Researcher: The target is a BAG domain-containing protein from Agaricineae.

Target sequence: MPVTIRWGSDRFEFDIPAPNTTLGAIRTSIAQYLHLEPHAFHLVHDGAVMADDNATIAAYHVRPNSIVTIVADNTLPAPARNSEQGQIAQIRAELVAVNNTLVPAHAAFMHELPIKPKADLVKEHARLGELLLQSLLRLDGIVPEHDWQDARADRKAAVKLLQGLLDDLDAGWAEKR

Starting minibinder: DREDIRYISRIIRRELLKLLWEMEEEIEREGGEGGDDRRRILREFREFIYEFMRELERAARRA

Folding the sequences together gives this model.
């Protein structure tokens, strides 16, 4: 019964440890296998950062065929996804990234769309379309509890913004000669 | 060609995601005693759709 460890484009399958195995033991094993410093990366499962090395893998709901992702950077992860404010922070962080990168690129593409030949824009259309879809998929993975009204409202607004950008991108593309 | 296949793959994946959101909104609007069963069915359907979207992405990359 395997668990997949994902690191960038690389994937490694391992037999799932006993459910009472601590995250710290898992971190150490991964670090030794990949020749990484144990605390130079964090582990993500189901969109949640696995931050407590003393918690068990069962507490993080790791099960057969789970995917655990290595994120190797120097910054601490976003707040935990098991609180309303944590999910609001994740949604807002996604929107910051979108506004800093995708919105300007989308605006530039839409400006060039009536000016340049279609052949010159094919790769940028594909790039922007995929990045916008991946952002929507990240937002879809944030699942607020039913009574977390503020997180639900923020998620819905973020999804609507990105849907609009993607709809405009693809409508303009379809109309271009 | 490869760009056309990738574009079609993305359009299909985007439409599937929109369908999931429309179903989620419908379940939330209607509420009531059958809501837990419908939420369970939606969760199972979402897992299926996500797996299907992953297969479409993989197929488009191989083309």
């Amino acid at each position: 019964m395997p668990v997949t460890i994902r690191w960038g484009s690389d994937r490694f399958e391992f037999d799932i440890p006993a459910p009472n195995t601590t995250l710290g033991a898992i971190r150490t094993s991964i670090a030794q296998y990949l020749h990484l410093e144990p605390h130079a990366f964090h582990l993500v499962h189901d969109g949640a950062v696995m931050a407590d090395d003393n918690a068990t893998i069962a507490a993080y709901h790791v099960r057969p065929n789970s995917i655990v992702t290595i994120v190797a950077d120097n910054t601490l992860p976003a707040p935990a996804r098991n609180s309303e404010q944590g999910q609001i922070a994740q949604i807002r962080a996604e929107l910051v990234a979108v506004n800093n990168t995708l919105v300007p690129a989308h605006a530039a593409f839409m400006h060039e769309l009536p000016i340049k030949p279609k052949a010159d824009l094919v790769k940028e259309h594909a790039r922007l379309g995929e990045l916008l879809l991946q952002s929507l998929l990240r937002l879809d993975g944030i699942v607020p509890e039913h009574d977390w009204q503020d997180a639900r409202a923020d998620r819905k607004a973020a999804v609507k913004l990105l849907q609009g950008l993607l709809d405009d991108l693809d409508a303009g593309w379809a109309e271009k000669r | 060609d490869r760009e056309d296949i990738r574009y079609i793959s993305r359009i299909i994946r985007r439409e599937l995601l929109k369908l999931l959101w429309e179903m989620e909104e419908e379940i939330e609007r209607e509420g009531g005693e059958g809501g837990d069963d419908r939420r369970r069915i939606l969760r199972e359907f979402r897992e299926f759709i996500y797996e299907f979207m992953r297969e479409l992405e993989r197929a488009a990359r191989r083309a």

Modeller: Every structure and binding outcome here comes from computation, and none from experiment.

Researcher: The first mutant changes the binder's Arg14 to Ser and Leu17 to Lys. What happens?

Modeller: Predicted binding is sharply reduced, and no reliable complex emerges. In the starting design's first helix, Arg14 touches target Leu166 and forms a salt bridge with Asp167, while Leu17 rests against target Leu136, Leu137 and Asp140. Putting a charge beside those leucines may be costly, but the two changes can't be separated.

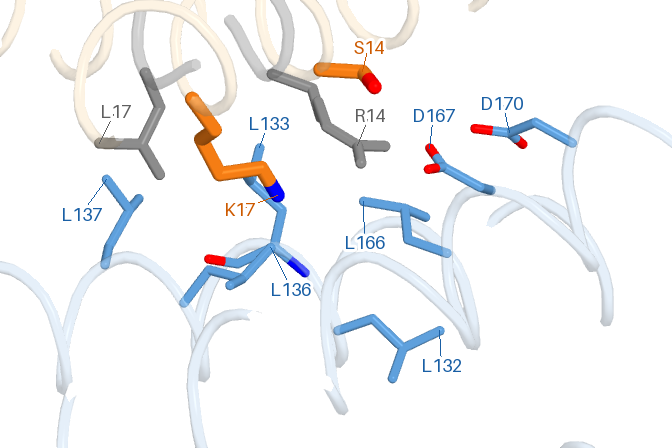
Leu17 to Lys and Arg14 to Ser, laid onto the earlier pose near target Leu136, Leu137 and Asp167, with old side chains gray, new ones orange and target residues blue. The close-ups each come from a single predicted structure, whose polar contacts are dashed; a bond that most other predictions lack is treated as absent in the text.

Researcher: What about Arg10 to Asn, Leu17 to Gln and Glu28 to Arg, all in helix 1?

Modeller: This mutant badly underperforms the start in silico, with no dependable pose. Arg10 normally lies across target Gly129 and Leu133, hydrogen-bonds to His125 and pairs with Asp170, a span Asn is probably too short for. Gln17 is polar for a leucine patch, and Arg28 would replace a salt bridge to target Arg152 with like charges.

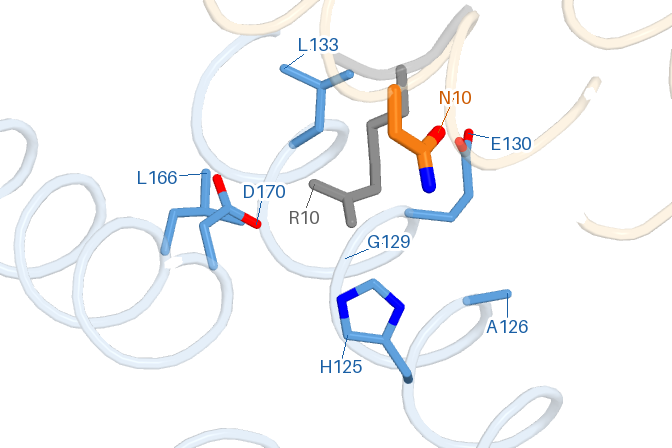
Arg10 to Asn, with target His125, Gly129, Leu133 and Asp170.

Researcher: And Tyr7 to Gln with Leu17 to Met?

Modeller: The pair is predicted to be damaging. Met17 keeps the leucine's partners, but Gln7, early in helix 1, only grazes target His125 and Trp173, where the tyrosine ring sat. Losing that aromatic packing is a plausible cause, though binder Arg10 and Trp21 also come off target Leu133 and Leu136, respectively.

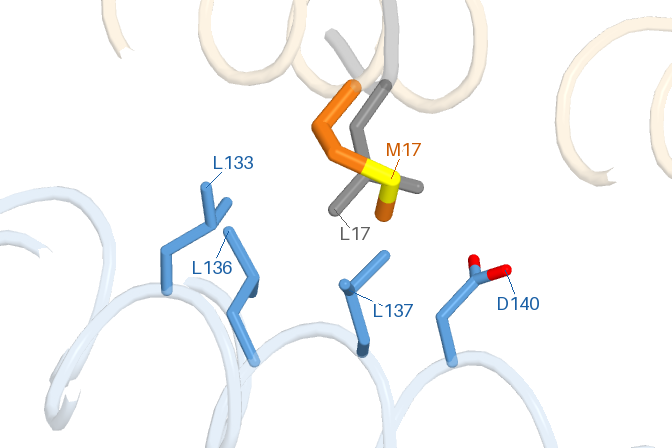
Leu17 to Met, with target Leu133, Leu136, Leu137 and Asp140.

Researcher: How do Tyr7 to Ser, Arg14 to Thr and Arg46 to Ile fare?

Modeller: Predicted binding falls steeply, and the binder shifts position. Ser7 hardly reaches the target, and Thr14 keeps target Leu166 but gives up the salt bridge to Asp167. In helix 2, Arg46 pairs with target Asp140, whereas Ile finds no lasting partner. The losses may add up.

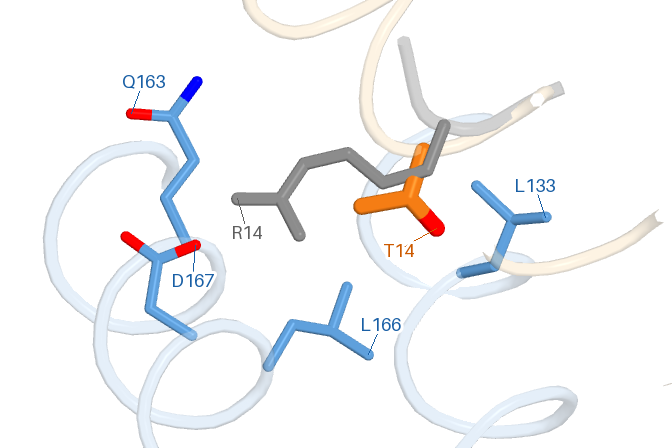
Arg14 to Thr, with target Gln163, Leu166 and Asp167.

Researcher: Suppose we take Glu3 to Arg and Tyr7 to Arg.

Modeller: That underperforms the start in silico. Near the binder's N-terminus, Glu3's contact with target Val122 disappears, and Arg7 only brushes target Trp173. Binder Arg10 and Trp21 lose their hydrogen bonds too. A flexible, charged chain seems a poor substitute for the ring.

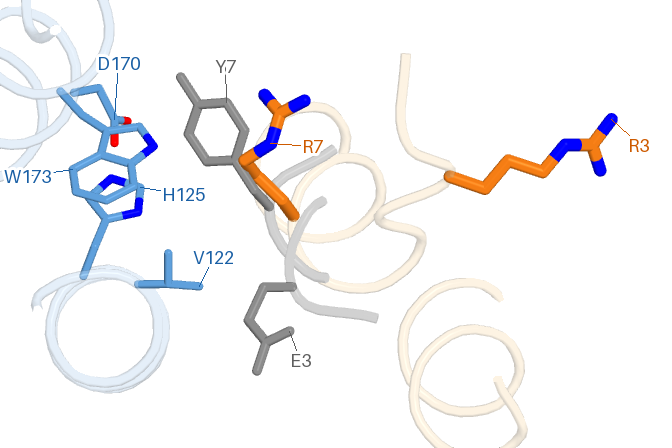
Tyr7 to Arg and Glu3 to Arg, with target Val122, His125 and Trp173.

Researcher: What comes of Tyr7 to Met, Arg10 to Ser and Arg46 to Asp?

Modeller: They are predicted to be severely damaging, and the placement is too uncertain to read new contacts. The ring at position 7 is gone, along with the arginines that paired with target Asp170 and Asp140. Asp46 would presumably repel Asp140.

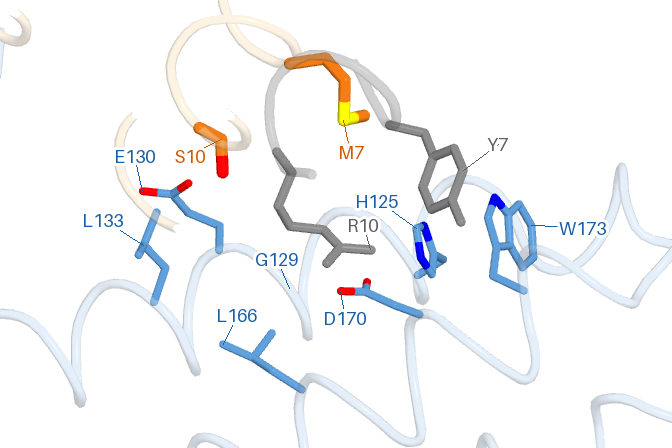
Arg10 to Ser and Tyr7 to Met, with target His125, Asp170 and Trp173.

Researcher: Next are Arg14 to Lys and Trp21 to Phe, midway along helix 1.

Modeller: This mutant outperforms the start in silico and becomes the current lead. Lys14 retains target Leu166 and Asp167 and adds a salt bridge to Asp170, while binder Lys18 now pairs with Asp167. Trp21 touched target Leu136, Asp140, Val159 and Gln163, hydrogen-bonding to Asp140; the smaller Phe settles against Arg155 and Val159. Better charge pairing or an easier ring fit could explain the gain.

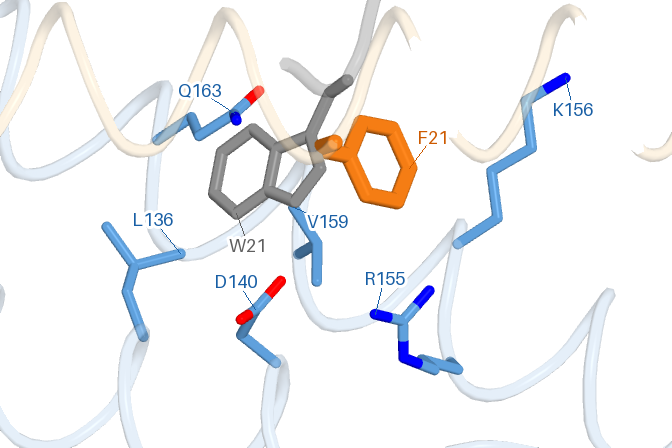
Trp21 to Phe, with target Leu136, Asp140, Arg155 and Val159.

Researcher: On that lead, what do Lys18 to Arg and Glu28 to Tyr do?

Modeller: Predicted binding is essentially unchanged, so neither is kept. Arg18 makes the same salt bridge to target Asp167. Tyr28 lies against target His146 and Arg152 as Glu did, without its hydrogen bond to His146, which suggests that bond is dispensable.

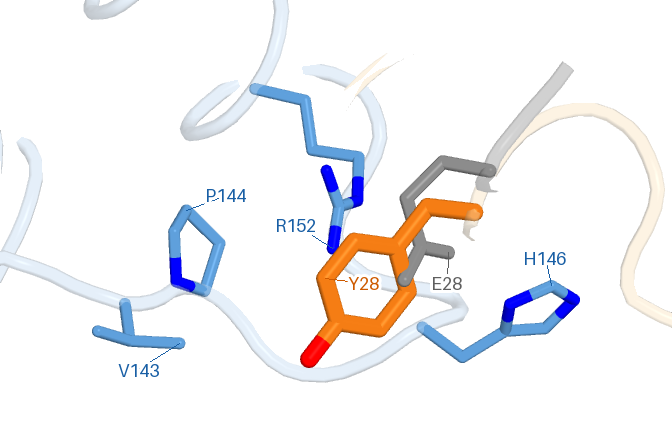
Glu28 to Tyr, with target His146 and Arg152.

Researcher: And Ser9 to Ala with Glu57 to Lys?

Modeller: The combination is predicted to be advantageous, and both enter the current lead. Glu57, in helix 2, sits near target Glu130, and Lys turns those like charges into a salt bridge. That is the likelier explanation. Position 9 has no stable target contact either way, although Ala could help by favoring the helix.

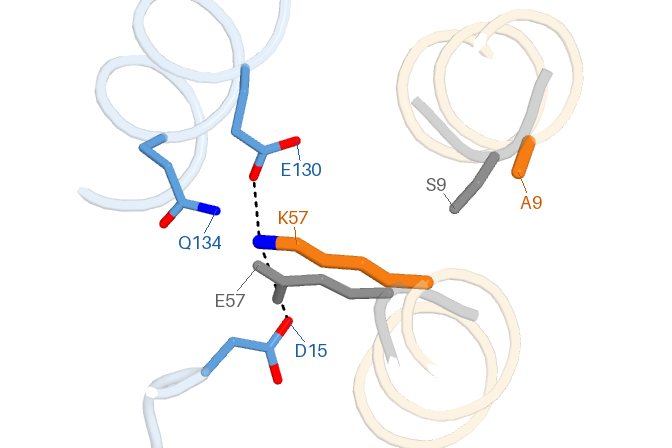
Glu57 to Lys and Ser9 to Ala, with target Glu130 and Gln134.

Researcher: How about Glu3 to Asp and Glu24 to Gln?

Modeller: They are predicted to be tolerated, without a gain, and the current lead stays. Asp3 still touches target Val122. In helix 1, Gln24 gives up a salt bridge to target Arg155 but also removes a negative charge near Asp140, so the effects may cancel.

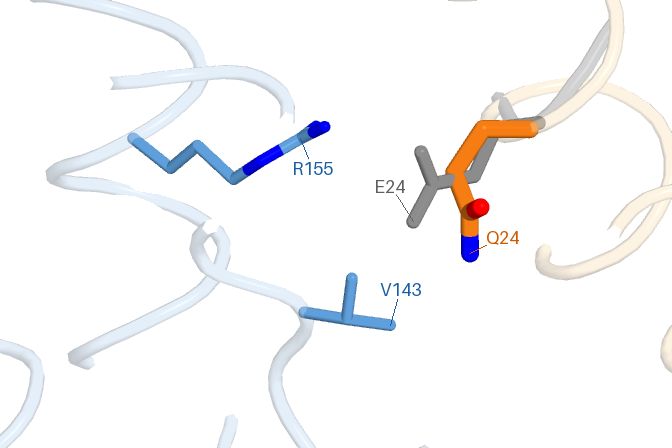
Glu24 to Gln, with target Val143 and Arg155.

Researcher: Now take Glu3 to Asp, Tyr50 to His and Met53 to Ile.

Modeller: Predicted binding is improved, and the current lead takes all three. In helix 2, His50 preserves the tyrosine's packing on target Leu137 and Asp140 and its hydrogen bond to Asp140. Branched Ile53 sits against Leu137, which Met only skimmed. Binder Phe21 also gains target Lys156 and Lys160, and Arg46 gains Val143. Asp3 hardly touches Val122, so I suspect the helix 2 changes, though neither is isolated.

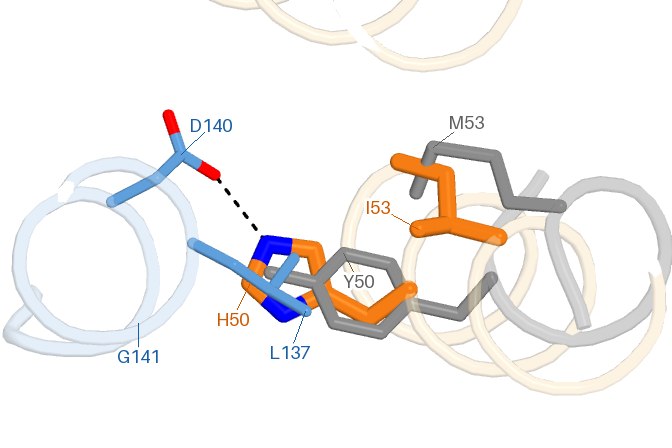
Tyr50 to His and Met53 to Ile, with target Leu137, Asp140 and Gly141.

Researcher: What is the result of Leu17 to Tyr and Arg39 to Thr?

Modeller: The mutant underperforms the current lead by a wide margin in silico. Of the leucine's partners, Tyr17 retains only target Leu137, and binder His50 and Ile53 lose that residue, as though the bulky ring crowds them out. Thr39, in helix 2, also drops the arginine's contact with target His146.

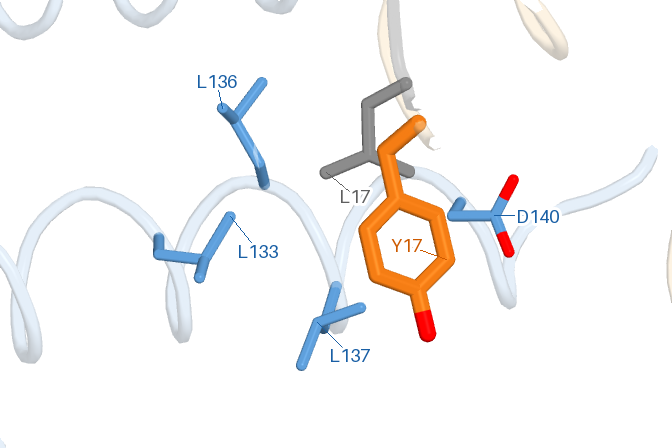
Leu17 to Tyr, with target Leu136, Leu137 and Asp140.

Researcher: And Ile11 to Lys with Ile12 to Met, in helix 1?

Modeller: Predicted binding is reduced. Lys11 touches target Asp170 as Ile did, without forming a salt bridge, and position 12 stays off the target. Binder Arg10 loses its hydrogen bond to target His125, and Glu24 comes near Asp140, but these small shifts don't clearly explain the drop.

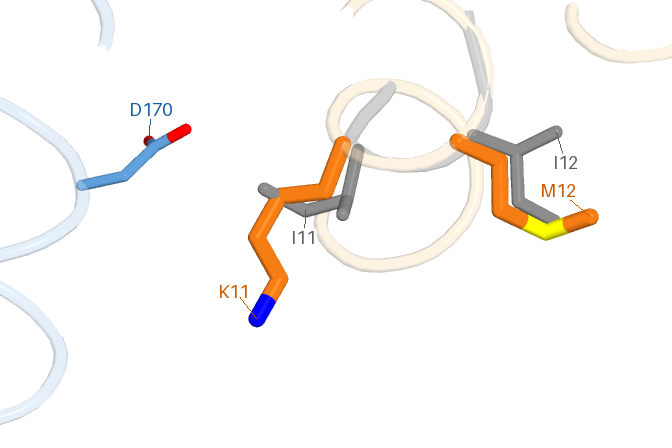
Ile11 to Lys and Ile12 to Met, with target Asp170.

Researcher: Where do Lys14 to Tyr and Glu28 to Asp leave us?

Modeller: About level with the current lead in silico, so it stands. Tyr14 trades the lysine's salt bridges for a hydrogen bond to target Asp167 and broad packing over Leu133, Leu136, Gln163 and Leu166. Asp28 still pairs with target Arg152. Packing may compensate for charge here.

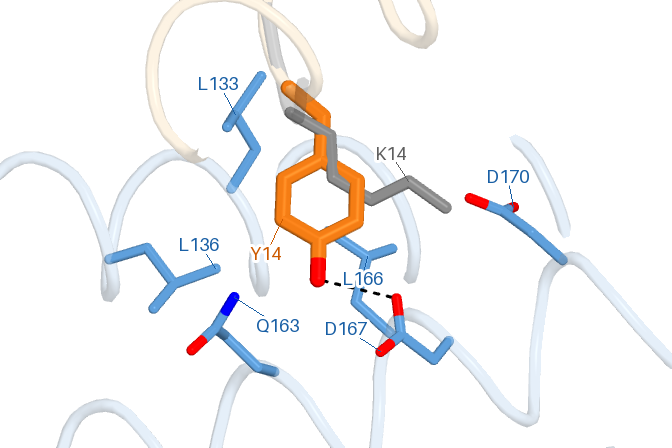
Lys14 to Tyr, with target Leu133, Leu136, Leu166 and Asp167.

Researcher: What about Glu24 to Ser, Arg39 to His and Arg46 to Lys?

Modeller: Together they are predicted to be highly damaging. Ser24 loses the salt bridge to target Arg155, and His39 leaves target His146. Arg46 touches target Val143 and holds Asp140 by both side chain and backbone, whereas Lys scarcely meets Asp140. Since Gln24 is tolerated, I suspect position 46 needs arginine's branched, hydrogen-bonding tip, though position 39 may contribute.

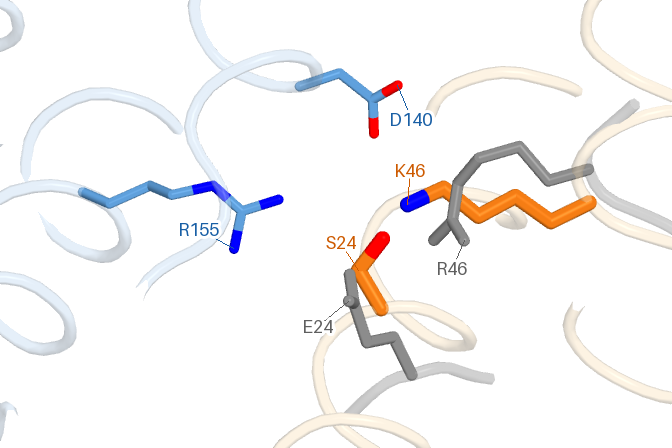
Arg46 to Lys and Glu24 to Ser near target Asp140 and Arg155, with the old binder laid onto the new pose.

Researcher: How does Lys14 to Ser do with Phe21 to Ile?

Modeller: Predicted binding is about the same, and the current lead is retained. Ser14 loses the salt bridges to target Asp167 and Asp170. Ile21 keeps target Val159 and exchanges Lys156 and Lys160 for Leu136. Position 14 therefore looks forgiving, which points toward Lys17 as the larger problem in the first mutant.

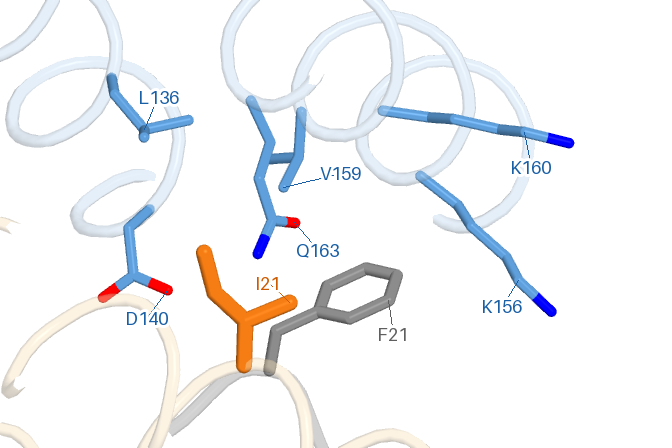
Phe21 to Ile, with target Leu136, Lys156, Val159 and Lys160.

Researcher: And Glu25 to Asp with Glu28 to Asp, late in helix 1?

Modeller: These are predicted to be neutral and aren't carried forward. The shorter acids lose packing but keep their salt bridges, Asp25 to target Lys156 and Asp28 to Arg152. Side-chain length seems to matter little here.

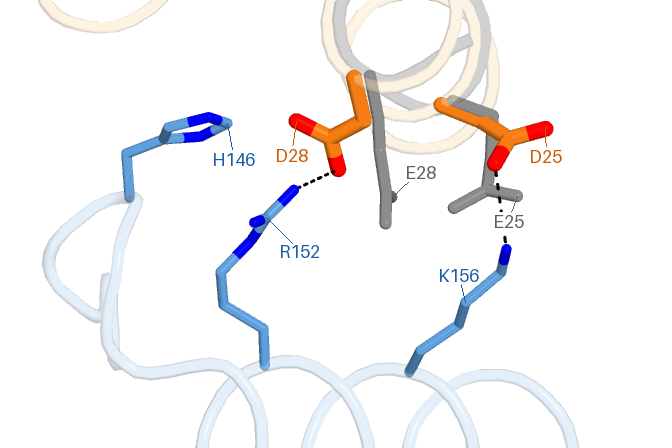
Glu28 to Asp and Glu25 to Asp, with target Arg152 and Lys156.

Researcher: What do Arg10 to Tyr, Leu20 to His and Glu24 to Leu give?

Modeller: A large reduction in predicted binding. Tyr10 covers much the same surface, but has a hydrogen bond to target Asp170 in place of the salt bridge, and none to His125. His20, in helix 1, hydrogen-bonds to target Asp140, which Leu only grazed, while binder Leu17 loses that residue. Leu24 cannot pair with target Arg155. The new hydrogen bonds apparently don't repay the losses.

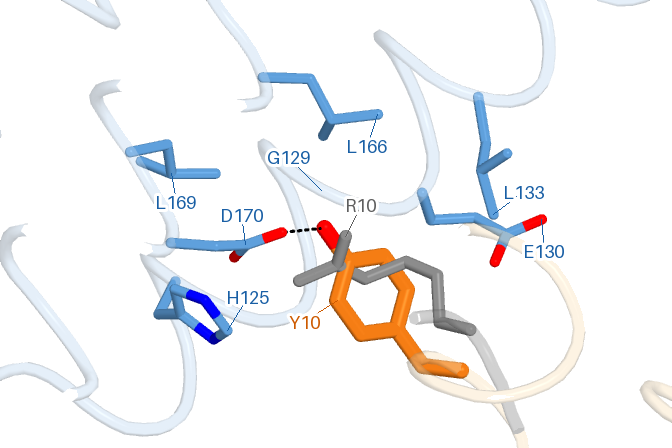
Arg10 to Tyr, with target His125, Gly129, Leu133 and Asp170.

Researcher: And Arg10 to Ile, Glu28 to Tyr and Arg46 to Glu?

Modeller: This mutant heavily underperforms in silico. Ile10 keeps target Gly129 and Leu133 but loses His125 and Asp170, and Glu46 brings a like charge to target Asp140. Tyr28 still lies on target Arg152 and was tolerated earlier, so the lost arginines are the likely cause.

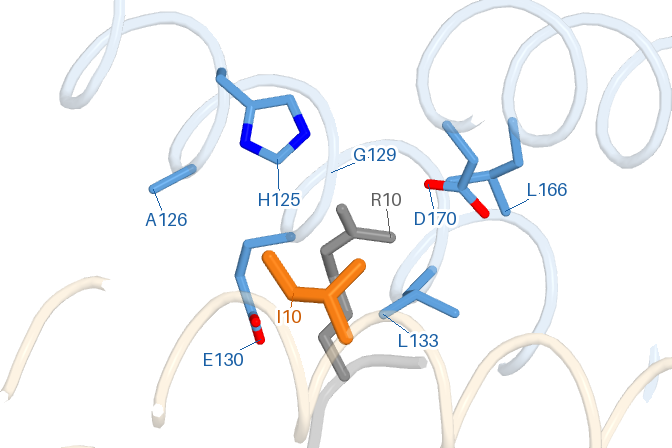
Arg10 to Ile, with target His125, Gly129, Leu133 and Asp170.

Researcher: Which design comes out best overall?

Modeller: The current lead, carrying Glu3 to Asp, Ser9 to Ala, Arg14 to Lys, Trp21 to Phe, Tyr50 to His, Met53 to Ile and Glu57 to Lys. It far outperforms the start in silico, with a confidently modelled interface.

Final sequence: DRDDIRYIARIIRKELLKLLFEMEEEIEREGGEGGDDRRRILREFREFIHEFIRELKRAARRA

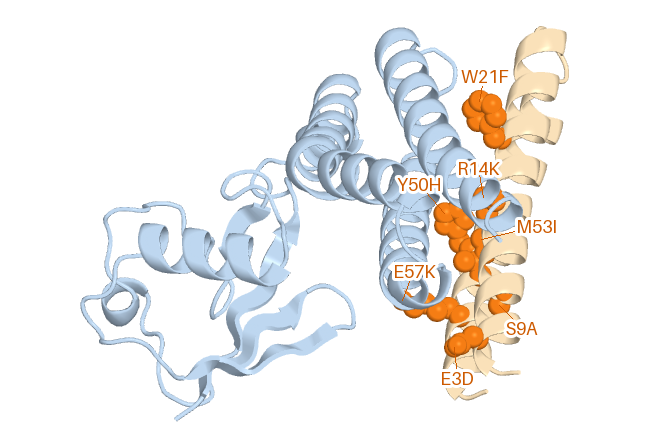
The whole final complex, with the target pale blue, the binder pale orange and side chains that differ from the start as orange spheres.

Researcher: So what does this target want from a binder?

Modeller: The predictions favor hydrophobic packing flanked by matched charges. On the binder, that means Leu17 against target Leu136 and Leu137, Tyr7 against His125 and Trp173, Arg10 reaching Asp170, and Arg46 holding Asp140. Every mutant replacing one of these does worse in silico, though always alongside other changes.

They also favor a hydrophobic residue such as Phe or Ile at position 21 near target Val159, His50 and Ile53 beside target Leu137, and Lys57 opposite target Glu130. Positions 14, 18, 24, 25 and 28 allow some variation. They disfavor polar or bulky residues at 17, losing the ring at 7, and acids facing target Asp140 from position 46 or Glu130 from position 57. Even Lys looks a risky substitute for Arg46.